# Substitutions in a minibinder directed at fungal prefoldin subunit 6

The target is fungal prefoldin subunit 6: MHFPLKLYMSSLSTVEAKLEAESKAFQVIQKELSQVIETRQRLESQQQENELVNKEFEHLDDESSIYKLIGPVLVKQERGEAVTNVKNRLNLITSEIERVEKQLTELTKKSELKKQEIAKLQMEYQQFLAAKK

The starting design is a 92-residue minibinder: SSYRERLRRALEEADEFYRELRRMGYSREEAQRIINALREIARDPNITAEQAAGHLRRVFGDYIPEKVAFRIVEILRIVHPEVGAIMGAAMQ

Structure prediction before any mutation:
């Protein structure tokens, strides 16, 4: 009724090593999730800022020009170019938010799969410990 | 005209400008921020054109509609003729 100690310790050591590796991989995924969430928050702030600029255009009548302060001087700006530039920035920001949402979805799936693998390894580890008794 | 008389006239024009901004569709809060910036500029007897522009930058985004820009310069020309001349130098 004696298991070879070397074989039993080798199998337990293998589960411990795999559990450590998967735990480190999970930590990396959590760090990446944090970074992507911060990026999304920054992009949402940029979107709100540009929506405020676009709201300022609502105060334009159909034929008026727009002005910009360059130093202390008010200088006439091309209305069509300014409107186009704001719309292009909003479109770019919206596309970046969509890309970040896809990253969040992918990282969340990876995180869940790693959680499941860690849970399986933890159960295997406890089974090895119980058999040792 | 004395600075005090010019200030009085400019503040009267600012009160009318508030009502104009409201008719243009500015919210009460937006119109008040714009008028408060103008009052701060008007009430500083030694303000420079660069300092006046600083006040306006803090209230406006990148762009100022033409009617709003012209009214700002008109009011500034009343109270601070040199500042108004500099700020409106490219407006014709």
């Amino acid at each position: 009724m004696h298991f070879p100690l070397k074989l039993y310790m080798s199998s337990l050591s293998t589960v411990e090593a795999k559990l450590e590796a998967e735990s480190k991989a999970f930590q990396v995924i959590q760090k990446e999730l944090s970074q992507v969430i911060e990026t999304r928050q920054r992009l949402e702030s940029q979107q709100q800022e540009n929506e405020l600029v676009n709201k300022e255009f609502e105060h334009l009548d159909d034929e008026s020009s727009i002005y910009k302060l360059i130093g202390p001087v008010l200088v006439k700006q091309e209305r069509g170019e300014a409107v186009t530039n704001v719309k292009n920035r909003l479109n770019l920001i919206t596309s970046e938010i969509e890309r970040v949402e896809k990253q969040l979805t992918e990282l969340t799936k990876k995180s869940e799969l790693k959680k499941q693998e860690i849970a399986k390894l933890q159960m295997e580890y406890q089974q090895f410990l119980a058999a040792k008794k | 005209s004395s600075y005090r008389e010019r200030l009085r006239r400019a503040l009267e024009e600012a009160d009318e400008f508030y009502r104009e901004l409201r008719r243009m569709g500015y919210s009460r809060e937006e119109a008040q921020r714009i008028i408060n910036a103008l009052r701060e500029i008007a009430r500083d007897p030694n303000i420079t054109a660069e300092q006046a522009a600083g006040h306006l930058r803090r209230v406006f985004g990148d762009y100022i509609p033409e009617k709003v820009a012209f009214r700002i310069v008109e009011i500034l020309r009343i109270v601070h003729p040199e500042v108004g001349a500099i700020m409106g130098a490219a407006m014709q």

The site comprises the target's strands around Tyr67 and Leu74, with their neighboring loops and helices. The largely helical binder lays a short strand, residues 63 to 65, alongside target Tyr67. All structures and binding effects here are computed estimates awaiting experimental confirmation.

Each step modifies the incumbent, the best design so far, and is compared with it. Substituted residues always belong to the binder.

## The short strand and surrounding helices

The first step changes proline 65, a strand residue resting against target Leu60, to isoleucine. Predicted affinity turns out higher, and the variant becomes the incumbent. Ile65 touches target Glu56, Phe57 and Leu60, and its backbone hydrogen-bonds to Glu56, while binder Tyr26, Glu30 and Phe60 gain contact with target Leu52. Isoleucine probably helps by offering both a larger nonpolar surface and the backbone NH that proline lacks.

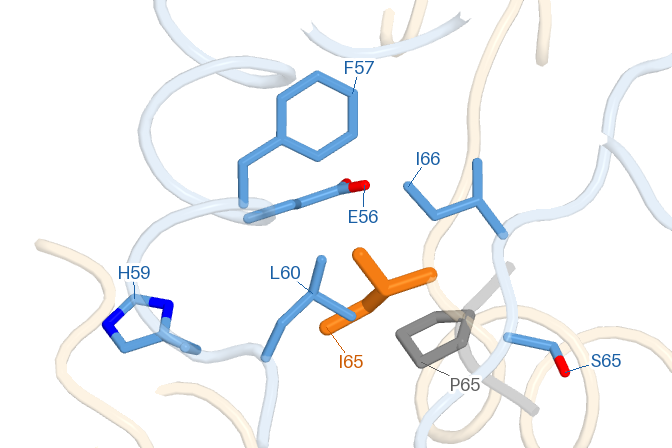
Proline 65 (gray) to isoleucine (orange), with target residues including Glu56, Phe57 and Leu60 in blue. The close-ups each come from a single predicted structure, whose polar contacts are dashed; the text follows the consensus of the predictions, so the two can differ.

Arginine 23, in helix 1 and without a stable target partner, next becomes glutamate. The substitution leaves predicted affinity about the same and is not retained. Glu23 also finds no partner, which may explain why reversing the charge matters little.

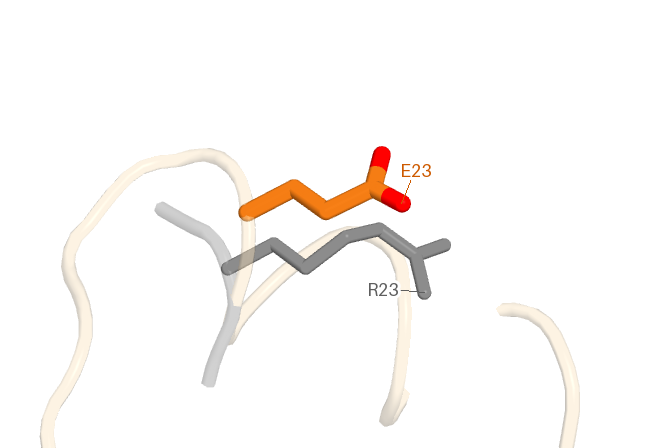
Arginine 23 to glutamate, with no target residue near enough to draw.

Glutamate 50 to asparagine alters a helix 3 residue lying against target Pro72. The modeled complex suggests essentially unchanged binding, and the incumbent stands. Asn50 still meets Pro72, so this contact seems not to need a charge. Binder Phe60 loses touch with target Leu52.

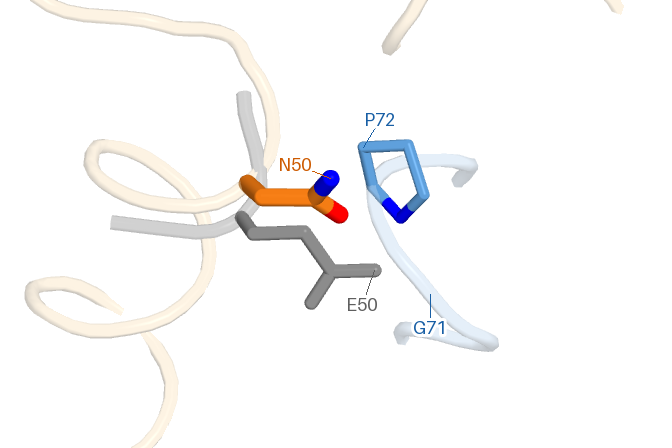
Glutamate 50 to asparagine, beside target Gly71 and Pro72.

In helix 4, phenylalanine 70, which contacts target Tyr67, becomes methionine. The binder is expected to hold the target about as firmly, and Phe70 stays. Neither Met70 nor binder Ala69 keeps steady contact with Tyr67, suggesting that these contacts contribute little.

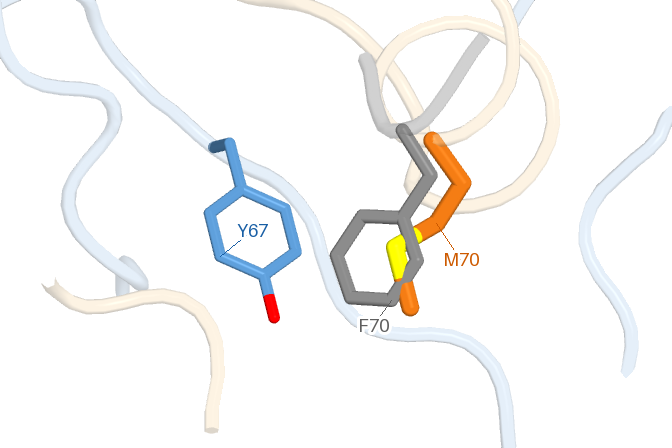
Phenylalanine 70 to methionine, beside target Tyr67.

## The backbone pairings and their borders

The next step combines tyrosine 26 to leucine, isoleucine 64 to lysine and glutamate 66 to aspartate. Tyr26 reaches from a loop to target Leu52, Glu56 and His59. Ile64 pairs backbone to backbone with target Tyr67, and Glu66, in helix 4, pairs with target Ser65 while touching Tyr67. Predicted affinity turns out far lower, and the variant is discarded. It cannot be placed reliably on the target, so its contacts are unknown. Disturbed strand pairing is plausible, but no single substitution can be blamed.

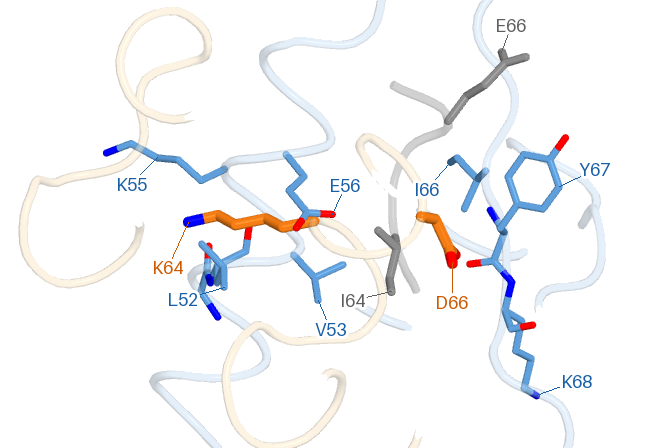
Glutamate 66 to aspartate and isoleucine 64 to lysine, overlaid on the incumbent's pose, with target residues including Glu56, Tyr67 and Lys68.

Methionine 24 to leucine, arginine 58 to asparagine and methionine 87 to aspartate are then made together. The Met24 backbone hydrogen-bonds to target His59, and Arg58 grazes target Glu49. Met87, in helix 5, lies against target Leu69 and Leu74 and pairs with the latter's backbone. The combination decreases predicted affinity and is dropped. Its binding geometry is uncertain, though burying aspartate beside leucines is one possible cost.

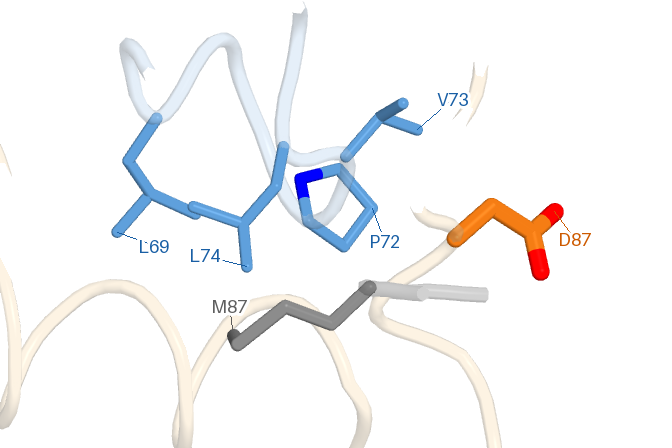
Methionine 87 to aspartate, near target Leu69, Pro72, Val73 and Leu74.

Methionine 91, in the terminal loop against target Tyr67 and Leu74, becomes leucine. The modeled complex suggests no appreciable change in binding, so Met91 remains. Leu91 keeps only the Tyr67 contact, and binder Ala53 parts from target Pro72, losses that appear tolerable.

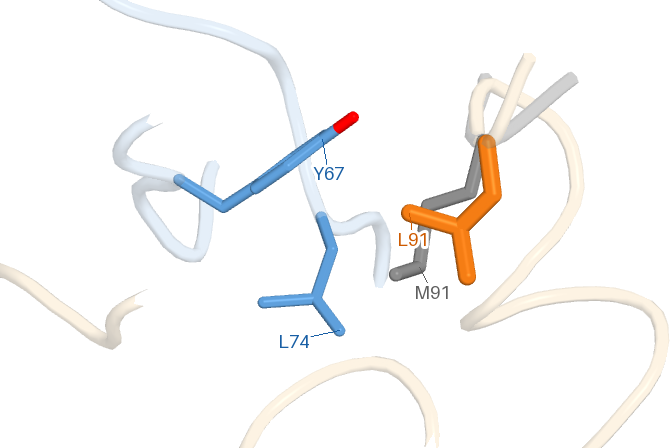
Methionine 91 to leucine, beside target Tyr67 and Leu74.

Its neighbor alanine 90, which only brushes target Val73 and Leu74, becomes glycine. The binder is predicted to hold on about as firmly, and the incumbent is kept. Gly90 skims those residues and target Tyr67, while binder Ala53 and Ala69 lose contact with target Leu69 and Tyr67, respectively. The methyl group apparently adds little.

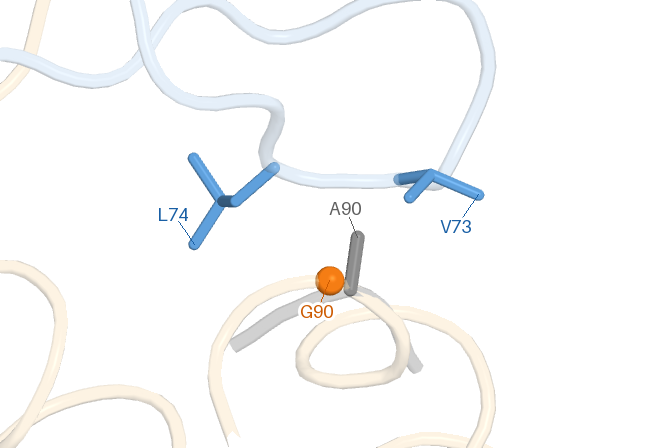
Alanine 90 to glycine, beside target Val73 and Leu74.

## The pocket beside the strand

Methionine 24 to histidine and arginine 58 to asparagine now accompany tyrosine 63 to threonine. Met24 bonds through its backbone to target His59, and Arg58 lightly meets target Glu49. Tyr63 occupies a pocket of target Val53, Ile66, Lys68, Gln77, Ala82 and Val86, hydrogen-bonding to Asn85. Computed affinity turns out about the same, and none is adopted. His24 and Asn58 preserve the earlier contacts, while Thr63 touches target Val53, Phe57 and Val86. In this combination, a smaller neutral residue seems sufficient for the pocket.

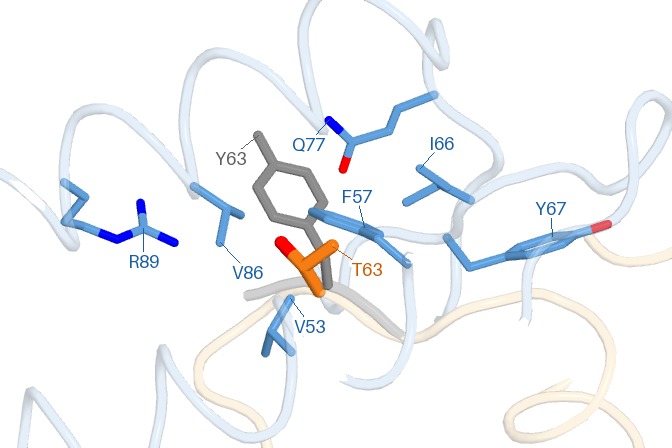
Tyrosine 63 to threonine, with target residues including Val53, Phe57 and Val86.

Another step joins alanine 53 to glutamine, tyrosine 63 to tryptophan and glutamate 66 to valine. Ala53, in helix 3, sits against target Leu69 and Pro72, Tyr63 fills the pocket, and Glu66 adjoins target Ser65 and Tyr67. Together they decrease predicted affinity and are set aside. No dependable arrangement of the complex emerges. Crowding at position 53 or 63 is possible, but cannot be separated from the effect of Val66.

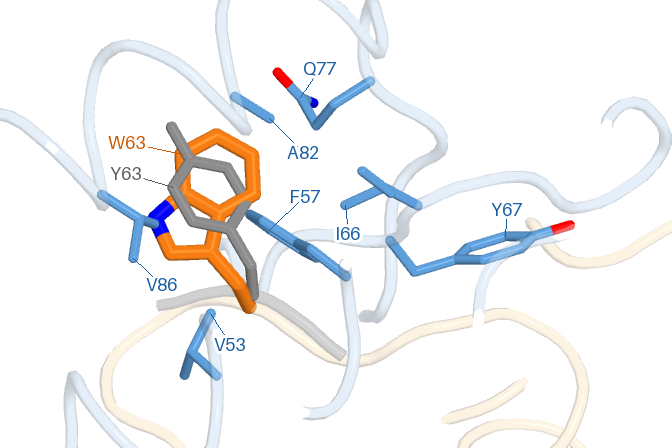
Tyrosine 63 to tryptophan, with target residues including Val53, Ile66, Ala82 and Val86.

Tyrosine 63, in the same pocket, is then changed alone to glutamate. The calculation suggests much looser binding, so Tyr63 stays. Although the variant's placement is unresolved, a likely reason is the cost of stripping water from a carboxylate in largely nonpolar surroundings. Loss of the ring is a poorer explanation, given that threonine is tolerated.

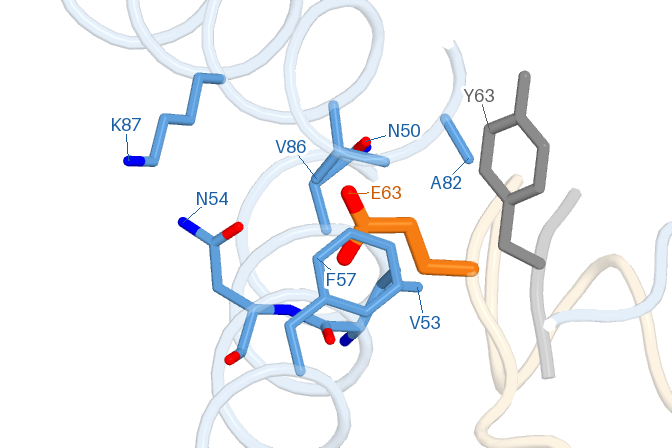
Tyrosine 63 to glutamate, overlaid on the incumbent's pose near target Val53, Phe57, Ala82 and Val86.

Arginine 33 to tryptophan, alanine 53 to leucine and isoleucine 65 to lysine follow together. Arg33, in helix 2, grazes target Gln48 and Leu52; Ala53 meets target Leu69 and Pro72; Ile65 covers target Glu56, Phe57 and Leu60. The binder is expected to hold the target far less firmly, and the incumbent remains. The new contacts cannot be assigned with confidence. Charge at position 65 or bulk at 53 or 33 could each contribute.

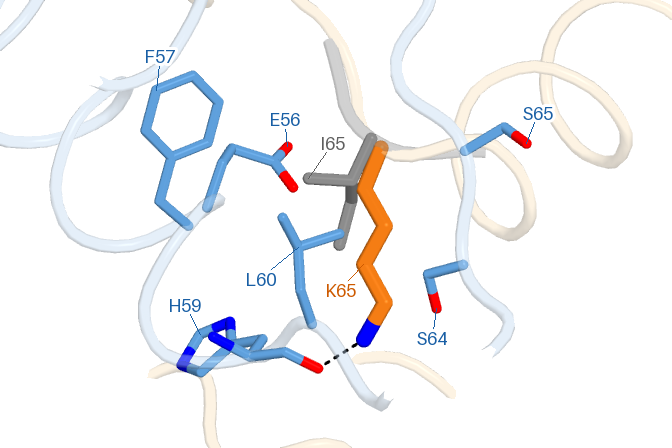
Isoleucine 65 to lysine, with target residues including Glu56, Phe57 and Leu60.

## The rim of the interface

Glycine 61, in the loop before the strand and scarcely reaching target Glu49, becomes histidine. Predicted affinity turns out higher, making this the incumbent. His61 rests against target Glu49 and Leu52, although binder Tyr26 and Phe60 release Leu52 and binder Ala53 releases target Pro72. The ring probably covers helical surface that glycine cannot.

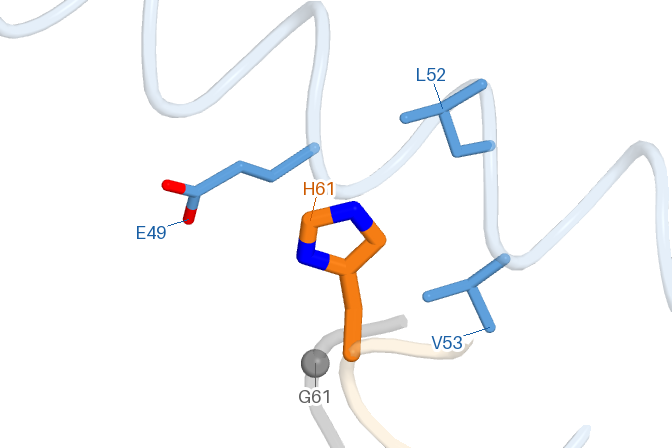
Glycine 61 to histidine, beside target Glu49, Leu52 and Val53.

Methionine 91, still against target Tyr67 and Leu74, now becomes glutamine. The substitution hardly alters predicted affinity and is not carried forward. Gln91 only brushes Tyr67, again suggesting that this terminal position contributes little.

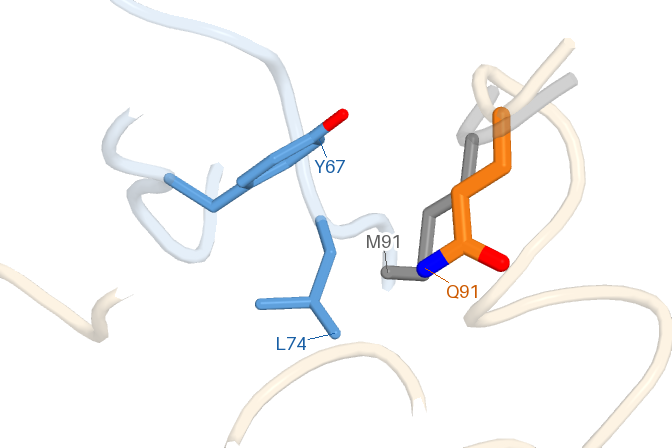
Methionine 91 to glutamine, beside target Tyr67 and Leu74.

Lysine 67 to glutamine concerns a helix 4 residue that forms a salt bridge with target Asp61 in the starting design but has no lasting partner in the incumbent. The modeled complex suggests tighter binding, and the substitution is adopted. Gln67 has no lasting partner either, so its own contacts do not explain the gain. Elsewhere, binder Glu30 hydrogen-bonds to target His59, and binder Ala53 and His61 reach target Pro72 and Val53, respectively, while binder Leu56 and Met87 leave target Leu69.

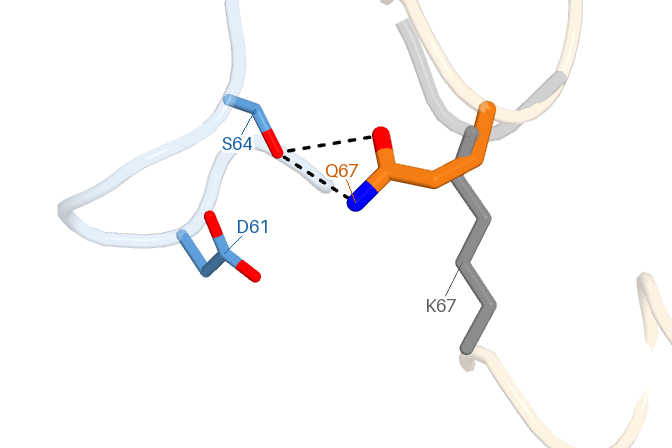
Lysine 67 to glutamine, near target Asp61 and Ser64.

Glutamate 66, paired with the backbone of target Ser65 and touching target Tyr67, becomes serine. The binder is predicted to hold the target less firmly, and the incumbent stands. Ser66 keeps those contacts and adds a hydrogen bond to the Ser65 backbone. Binder Met24 regains its bond to target His59, and binder Leu56 and Met87 return to target Leu69. Losses may outweigh these gains: binder Glu30 and Asp62 lose hydrogen bonds to target His59 and Leu69, respectively, and binder His61 leaves target Val53.

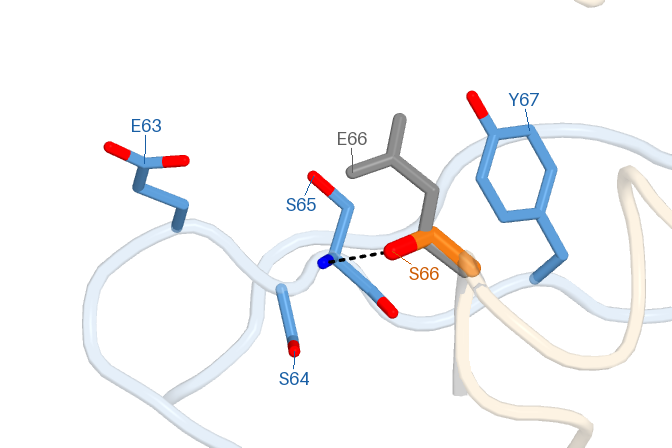
Glutamate 66 to serine, near target Glu63, Ser64, Ser65 and Tyr67.

Glutamate 66 to serine is next combined with alanine 52 to valine in helix 3 and glutamate 74 to serine in helix 4. Of the original residues, only Glu66 steadily touches the target, at Ser65 and Tyr67. Predicted affinity turns out higher, and all three are retained. Ser66 makes the same contacts as in the preceding step, while binder Gln67 now hydrogen-bonds to target Asp61 and touches target Ser64. Since Ser66 alone is unfavorable, Val52, Ser74 or both presumably make the difference. Neither steadily contacts the target, so they may act through helix packing or overall charge.

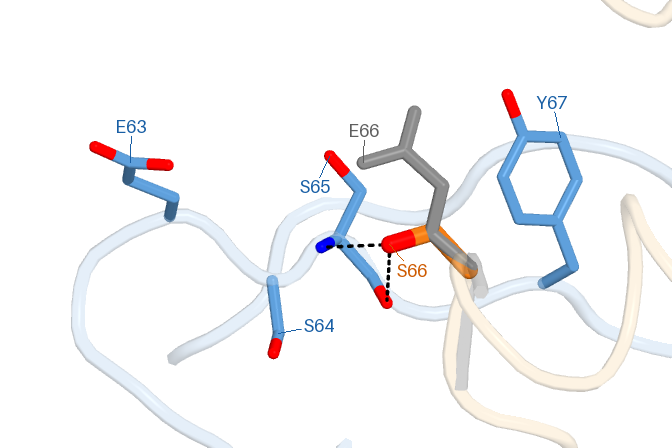
Glutamate 66 to serine within the combined variant, near target Glu63, Ser64, Ser65 and Tyr67.

## The interface as a whole

The best design carries Val52, His61, Ile65, Ser66, Gln67 and Ser74, and is predicted to bind far better than the starting design: SSYRERLRRALEEADEFYRELRRMGYSREEAQRIINALREIARDPNITAEQVAGHLRRVFHDYIISQVAFRIVSILRIVHPEVGAIMGAAMQ

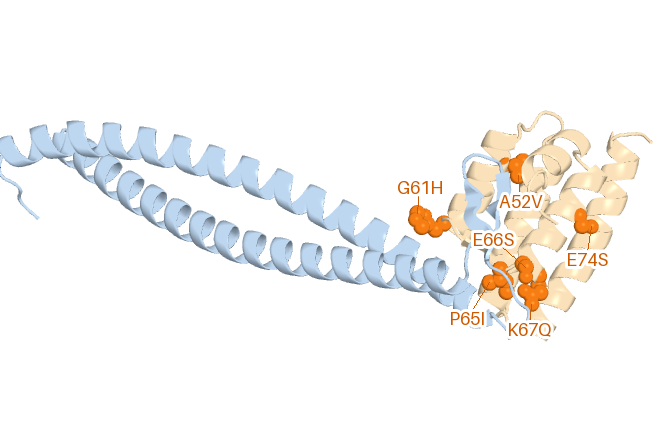
The final complex, with the target pale blue, the binder pale orange and side chains that differ from the start as orange spheres.

The predictions favor a binder whose backbone at positions 62, 64, 66 and 87 pairs with target Leu69, Tyr67, Ser65 and Leu74, respectively. Around that framework, they favor a neutral pocket residue such as tyrosine at 63, nonpolar isoleucine at 65, histidine at 61 against the target helix, and glutamine at 67 beside the target loop. Serine at 66 is favored only in the design that also carries Val52 and Ser74. Binder positions 23, 50, 70, 90 and 91 tolerate the replacements tried, without benefit.

The clearest thing to avoid is negative charge at position 63. Evidence from combined substitutions, and therefore less certain, also argues for keeping position 53 small and positions 64, 65 and 87 uncharged.